# Minibinder variants against a bacterial methylated-DNA--[protein]-cysteine S-methyltransferase

Target sequence: MMASELRVVAPVTEKIHFAIGISHVGHVLTAESSSGICAVYLGKSPKQMMASLQHQFSDAICIDGGKGVKSTLSKVIDQIHNPQKRFDFRLDQRGTLFQQQVWQALCDIPSGSTVSYSDIAEKLQNPGAVRAIASACGANNIAVIVPCHRVIRKDGSLSGYRWGVEIKQALLRRERMTLTK

Starting binder: FNREEFERKIERLEEEGKESAAEIFQEMLESGFSREVIELAAEFELEMGAISEEDFEEFLKLR

Co-folded model of the target and the binder:
């Protein structure tokens, strides 16, 4: 290992670019790091969404606009309204190894379909992890694109959603409406 | 549909204290969203209890 790199003291404050727009389920905040989308929030209060972003990235400077984030936001909103449309989003999803395994499994759930938490547990070959999987779903910072809204209880109940059960219901309803057959 | 009639409906929501819903519809109007998306928003606001069924039906008549 090169000892000279240990002497380079250049702490670069991270810049997170965000934008807020509107969808049929209310406001949408999209945030990007240099590595990709690091947050998508849904809600009714832009002020609360901005505060949550700064809290999540407390060591970063959150910048309104710039670096193409408004274009990314437009694509996220388009995805909410057209769930069958394919976009190549680059994600910077930060979490534990277990959380990342859960979130990757969520991305395999097609629009218009749902699975149970135990289905995810079985897919990960960890059938005892249902509660931990639900917790990982709730820790998802990238709504819609990482589709934690598509995980429900086995009896069909929605159980919950980080951004509100009503938004989860509306997202699922839109996905069923846009199924082409 | 008539933009001025839609703006009048939004103003009525504001007068009735339904400011959050009015703000959403105003922003959607200014952003040029399709009628289909606006109708989805109205359905969502009805489900949230932010507008009444009468409000929702009036928005549907603006088609």
């Amino acid at each position: 290992m090169m000892a000279s790199e240990l002497r380079v003291v250049a702490p670069v404050t991270e810049k997170i670019h965000f934008a807020i727009g509107i969808s049929h389920v209310g406001h949408v905040l999209t945030a990007e790091s240099s590595s990709g989308i690091c947050a998508v929030y849904l809600g009714k209060s832009p002020k609360q969404m901005m505060a949550s972003l700064q809290h999540q990235f407390s060591d970063a400077i959150c910048i309104d606009g710039g670096k193409g984030v408004k274009s990314t936001l437009s694509k996220v909103i388009d995805q909410i309204h057209n769930p069958q449309k394919r976009f190549d989003f680059r994600l910077d999803q930060r979490g534990t190894l277990f959380q990342q395994q859960v979130w990757q499994a969520l991305c395999d759930i097609p629009s218009g379909s749902t699975v149970s938490y135990s289905d995810i547990a079985e897919k990960l070959q960890n059938p005892g992890a249902v509660r931990a999987i639900a917790s990982a779903c709730g820790a998802n910072n990238i709504a819609v694109i990482v589709p934690c809204h598509r995980v429900i209880r086995k009896d069909g109940s929605l159980s919950g959603y980080r951004w509100g059960v009503e938004i989860k219901q509306a997202l699922l309803r839109r996905e069923r409406m846009t199924l082409t057959k | 549909f008539n933009r001025e009639e839609f703006e009048r409906k939004i103003e009525r929501l504001e007068e009735e204290g339904k400011e959050s819903a009015a703000e959403i519809f105003q922003e959607m109007l200014e952003s040029g969203f399709s009628r289909e998306v606006i109708e989805l928003a109205a359905e969502f606001e009805l489900e949230m209890g932010a507008i009444s069924e009468e409000d929702f039906e009036e928005f549907l008549k603006l088609r």

All structures and binding outcomes described here were predicted computationally, not measured.

## Binder helices 2 and 3

Making S20E/I24W/M28Y/F44L in the starting binder sent predicted binding sharply down. The binder's Ser20 had grazed target Lys44, Ile24 and Met28 had rested on target Ile22, and Phe44 had lain against target Val25, Glu166, Ile167 and Ala170. The variant could not be placed reliably, and no single replacement could be blamed.

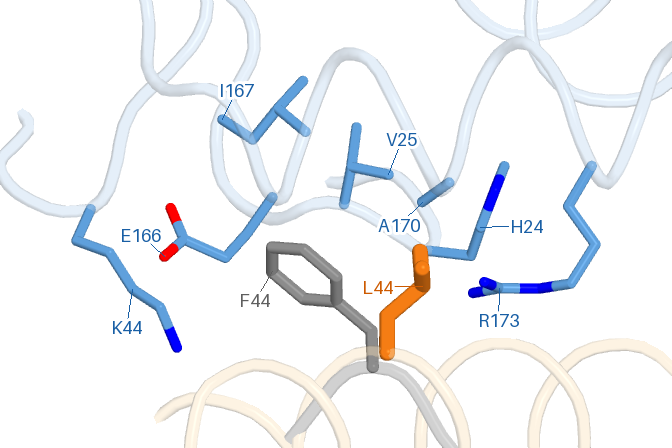
F44L overlaid on the earlier pose near target Val25, Glu166, Ile167 and Ala170, with the old side chain gray, the new one orange and target residues blue. Each close-up shows one of several predicted models, with close polar atoms joined by dashes; only those that persist from model to model count as bonds in the text.

Under E27Y/V37F, the modelled interaction was strongly disfavoured. Binder Glu27 had touched target Ile22, and Val37 had touched target His81. No dependable pose emerged, perhaps because one or both new rings were too bulky.

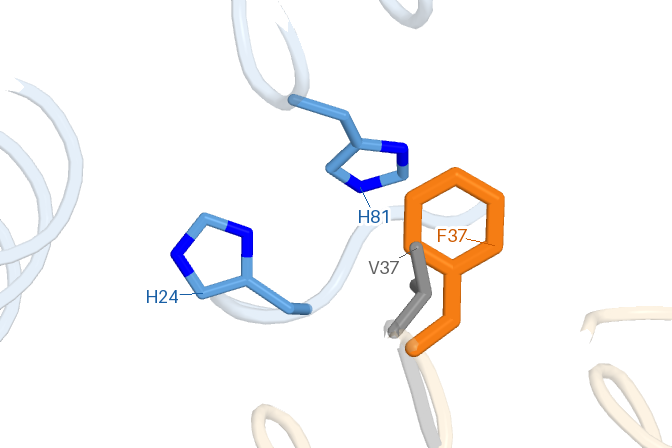
V37F overlaid on the earlier pose, with target His24 and His81.

S31D was predicted to destabilize the complex severely. Binder Ser31 had only brushed target Ile22, yet the variant had no convincing pose. A carboxylate beside that hydrophobic side chain may have been costly to shield from water.

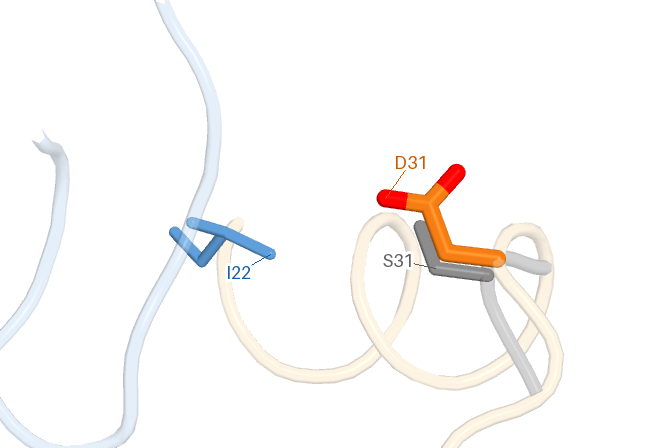
S31D overlaid on the earlier pose, beside target Ile22.

## Helix 3 and the binder's loops

The outcome of E47L was a gain in predicted binding. Binder Glu47 had formed a salt bridge with target Arg173, whereas leucine lay against target Glu166 and Gln169. Packing on their aliphatic portions, and removing a negative charge near Glu166, plausibly outweighed the lost bridge. This became the best design so far.

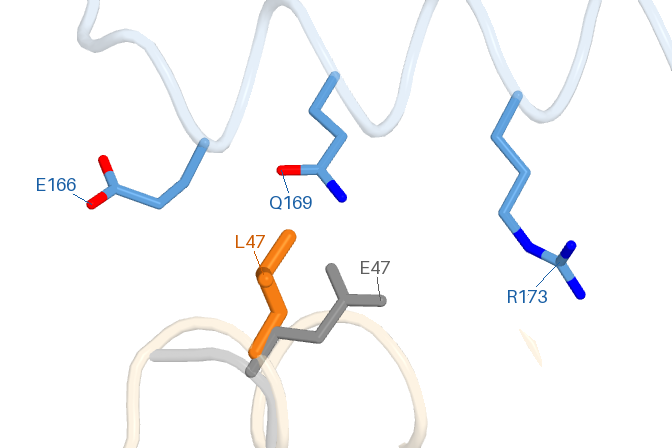
E47L with target Glu166, Gln169 and Arg173.

Against that design, F33Q left predicted binding about the same. The binder's Phe33 had covered target Ile22, Ile77 and His81, while glutamine only skimmed Ile22 and His81. The ring seemed dispensable, but the variant was not kept.

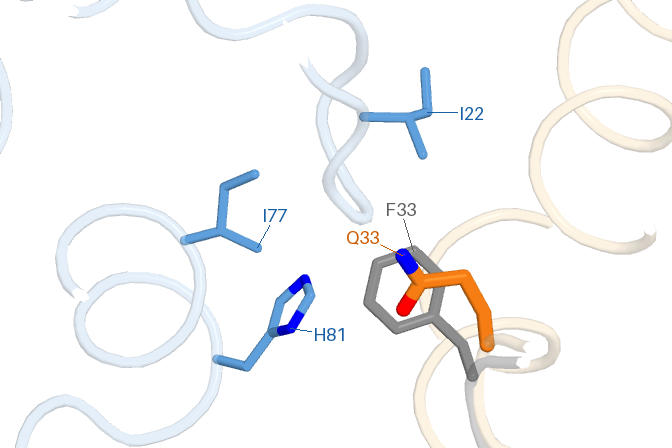
F33Q with target Ile22, Ile77 and His81.

With K18R in the binder, predicted binding fell steeply. Neither lysine nor arginine at this loop position touched the target consistently, so the contacts did not explain the loss.

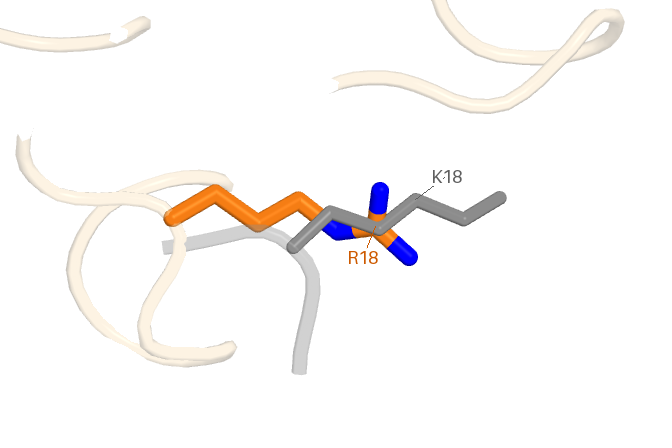
K18R, with no target residue near enough to draw.

Under A41G, the computed interaction was heavily disfavoured. Binder Ala41 had sat against target His24, and the glycine variant found no reliable pose. Glycine removes a methyl group and tends to loosen a helix, which this particular design may not have tolerated.

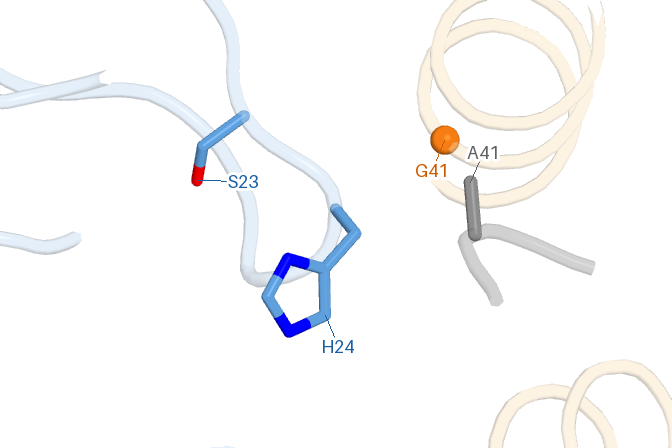
A41G with target Ser23 and His24.

S20N/L40W/F44H/E45D greatly destabilized the modelled complex, leaving no trustworthy pose. Binder Ser20 had been marginal, and Glu45 no longer held its starting salt bridge to target Lys44. Leu40, however, had nestled against target His24, Arg174 and Met177, near Phe44. Enlarging Leu40 or making Phe44 more polar seemed the likelier cause, though neither was tested alone.

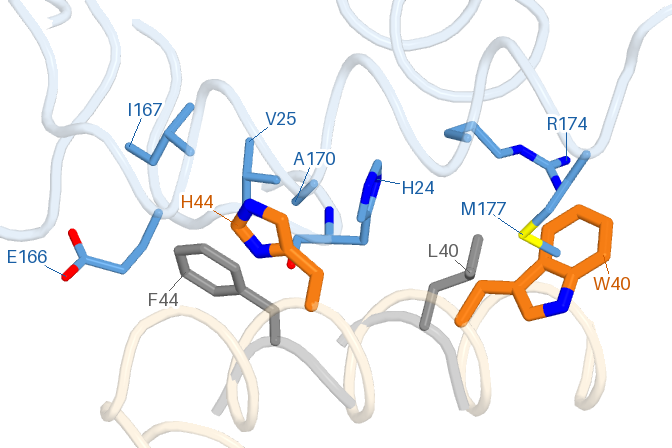
L40W/F44H overlaid on the earlier pose, with target His24, Val25, Ile167, Ala170, Arg174 and Met177.

## Around the target's His81, Ile22 and His24

The outcome of F33Q/V37I/E45Q/F56Y was stronger predicted binding. Binder Gln33 again made only light contact, Ile37 retained valine's contact with target His81, and positions 45 and 56 had no lasting target contact before or after. Since F33Q alone had been neutral, the gain presumably involved the other replacements, perhaps through isoleucine's extra carbon. All four were carried forward.

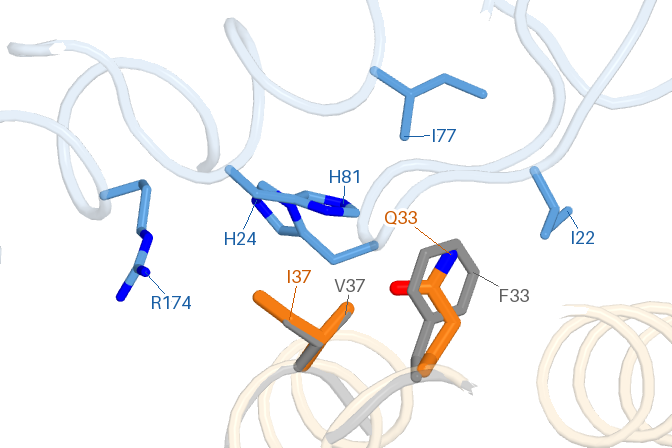
F33Q/V37I with target Ile22, His24, Ile77, His81 and Arg174.

Compared with this new best design so far, I24V left predicted binding essentially unchanged. Valine reached target Ile22 just as the binder's isoleucine had, suggesting that either branched hydrophobic side chain would serve. Ile24 stayed.

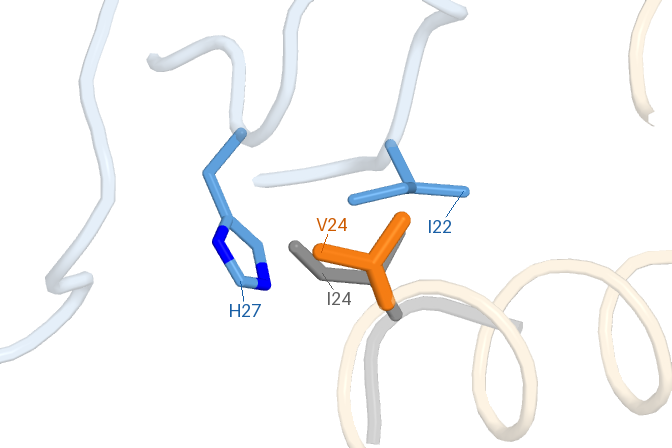
I24V with target Ile22 and His27.

Making A41D drove predicted binding far down, and the binder lost any well-defined pose. Aspartate probably brought too much size and charge to the spot where binder Ala41 had met target His24.

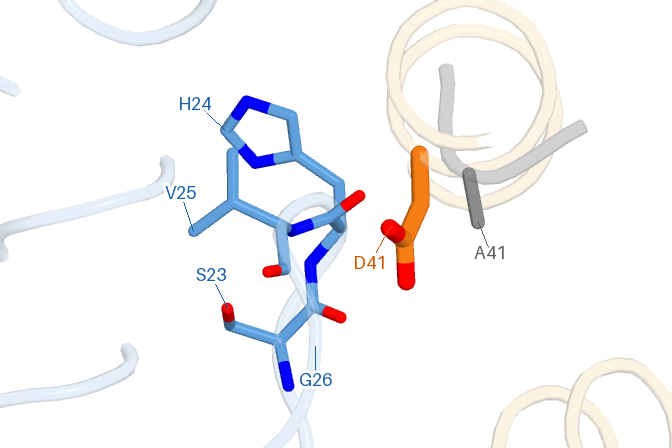
A41D overlaid on the earlier pose, with target Ser23, His24, Val25 and Gly26.

Under E27T, the modelled interaction was largely unaffected. Threonine kept the contact with target Ile22 but gave up the hydrogen bond from binder Glu27 to target His27. Elsewhere, binder Met28 gained contact with target Ser23 and His24, while Glu43 stopped packing against target Arg173. These shifts may have balanced out, and Glu27 was retained.

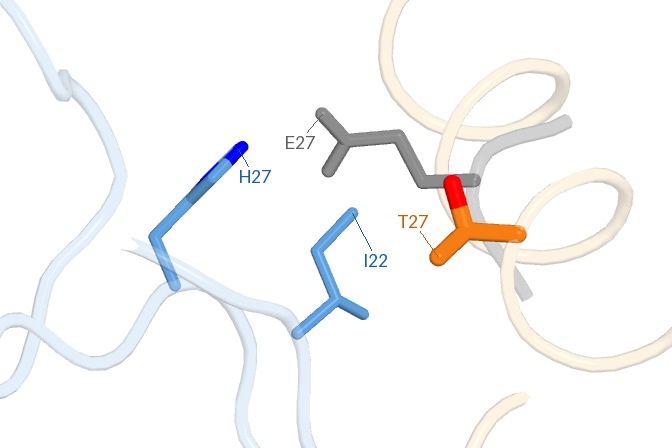
E27T with target Ile22 and His27.

E19K/F25L stabilized the predicted complex. Neither binder position made persistent target contact before or after, so the effect was probably indirect, perhaps a resettling of helix 2. Binder Met28 extended onto target Ser23 and His24, Gln33 hydrogen-bonded to target His81, and Ile24 came away from target Ile22. The pair, whose contributions could not be separated, joined the best design so far.

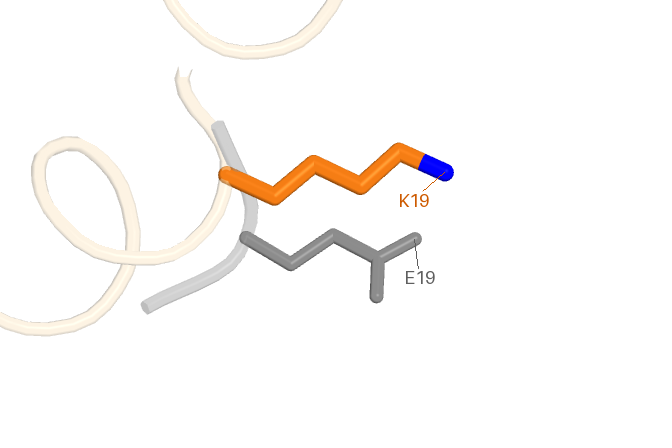
E19K, with no target residue within drawing range.

## Helix 3 against the target's Glu166 to Met177 stretch

The outcome of M28L/Q33Y/L40Y/F44V was a large loss of predicted binding, with no credible pose. The variant disturbed binder Met28 on target residues 22 to 24, Gln33 on target His81, and both Leu40 and Phe44 on the target helix. Every variant replacing Phe44 had fared badly, though always alongside other changes.

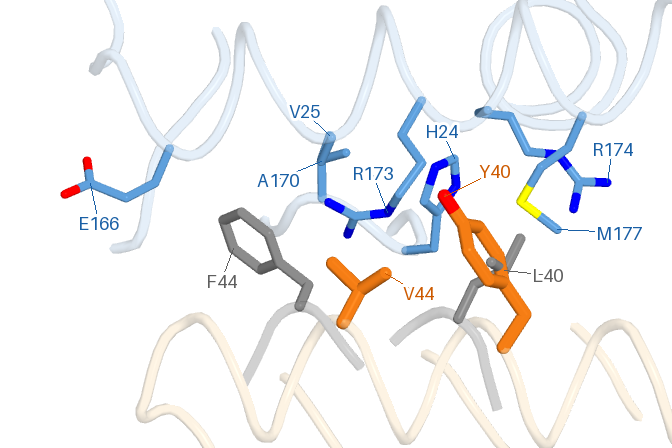
L40Y/F44V overlaid on the earlier pose, with target His24, Val25, Ala170, Arg174 and Met177.

Against the best design so far, E43T was predicted to give a poorer binder. Binder Glu43 had lain along target Arg173 and formed a salt bridge with it, whereas short, neutral threonine scarcely reached it. Binder Ile24 regained target Ile22, apparently without compensating. With Glu47 already gone, this remaining bridge to Arg173 may have mattered more.

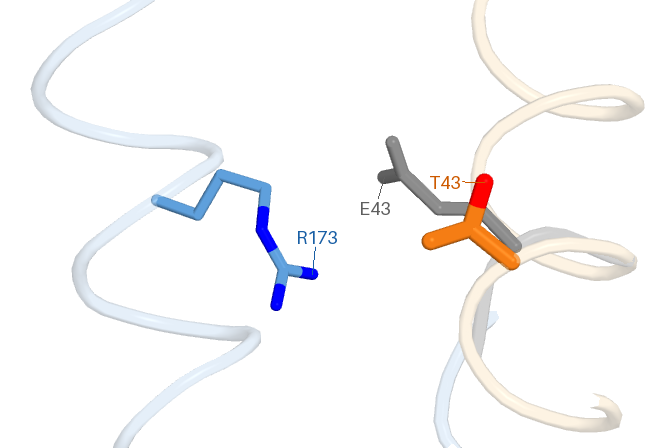
E43T beside target Arg173.

Making M48S also lowered predicted binding. Binder Met48 had leaned on target Glu166, which serine only grazed, and neighbouring Leu47 lost its hold on target Glu166 and Gln169. The long methionine therefore seemed to support packing at this end of helix 3, and it was kept.

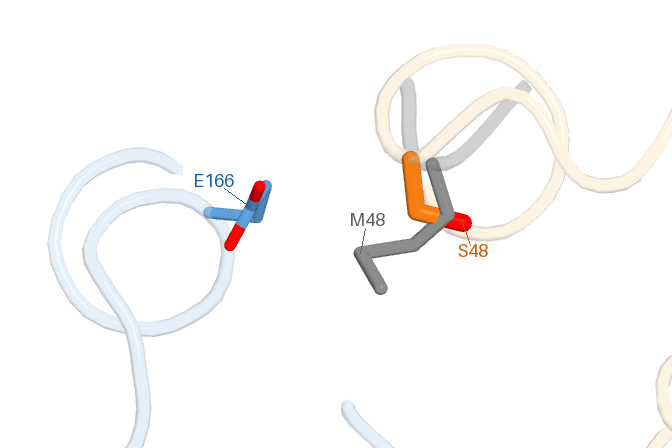
M48S beside target Glu166.

## Beside the target's His27 and His24

Under E27W, the computed interaction was disfavoured. Tryptophan still touched target Ile22, and binder Ile24 regained that contact, but the hydrogen bond to target His27 disappeared. Threonine had lost the same bond at no clear cost, so the indole's bulk was the more plausible problem.

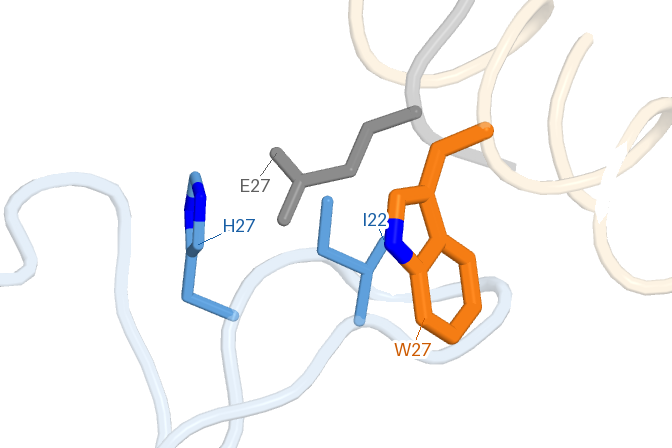
E27W with target Ile22 and His27.

A41G, now made in the best design so far, stabilized the predicted complex and was kept. Glycine made only slight contact with target His24, but binder Ile24 returned to target Ile22, and Gln33 switched its hydrogen bond from target His81 to the Ile22 backbone. Removing the methyl may have let the binder settle differently. The same replacement had been very damaging before F33Q/V37I/E45Q/F56Y and E19K/F25L, so its effect appeared to depend on that background.

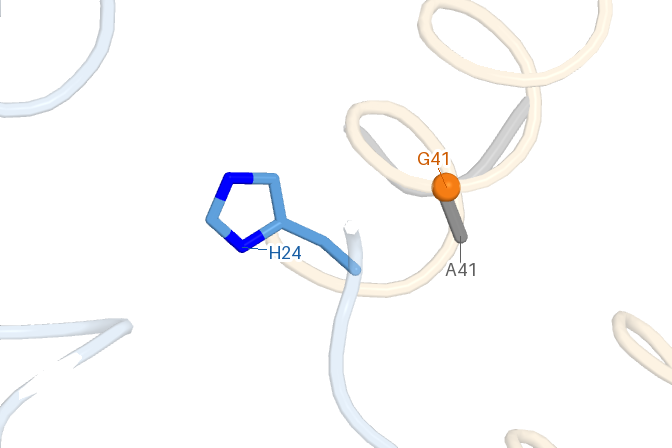
A41G beside target His24.

## What this target wants from a binder

The best design overall carried E19K/F25L/F33Q/V37I/A41G/E45Q/E47L/F56Y. It was predicted to bind far better than the start, with a confidently modelled interface.

Final binder: FNREEFERKIERLEEEGKKSAAEILQEMLESGQSREIIELGAEFQLLMGAISEEDYEEFLKLR

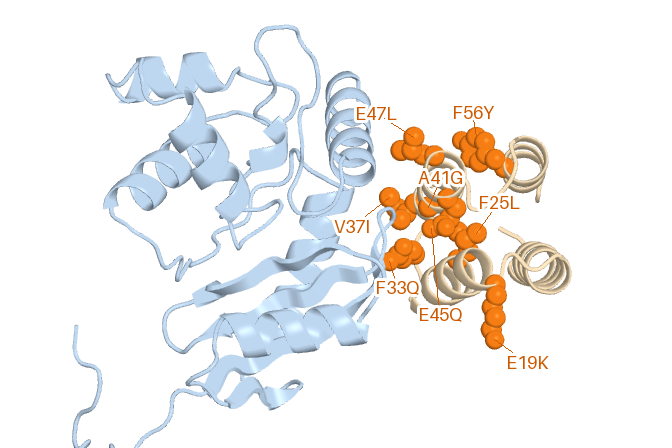
The final complex, with the target pale blue, the binder pale orange and side chains that differ from the start as orange spheres.

The predictions favoured a hydrophobic face on binder helix 3. Phe44 covered target Val25, Glu166, Ile167 and Ala170, while Leu40 met target His24, Arg174 and Met177, although neither was varied alone. Ile37 rested on target His81, and Leu47 and Met48 supplied long nonpolar side chains against target Glu166. Alongside them, binder Glu43 paired with target Arg173, and Glu36, never varied, paired with target Arg174.

Around target Ile22, the models favoured moderate size: isoleucine or valine at binder position 24, and glutamate or threonine at 27, with Met28 retained and Gln33 offering a hydrogen bond. Position 41, facing target His24, suited a very small residue, with glycine preferred only in the later background.

The predictions argued against aspartate at binder positions 31 and 41, tryptophan at 27, the shorter threonine at 43 or serine at 48, and, for unexplained reasons, arginine at 18. More tentatively, they discouraged large rings at 40 and any replacement of Phe44.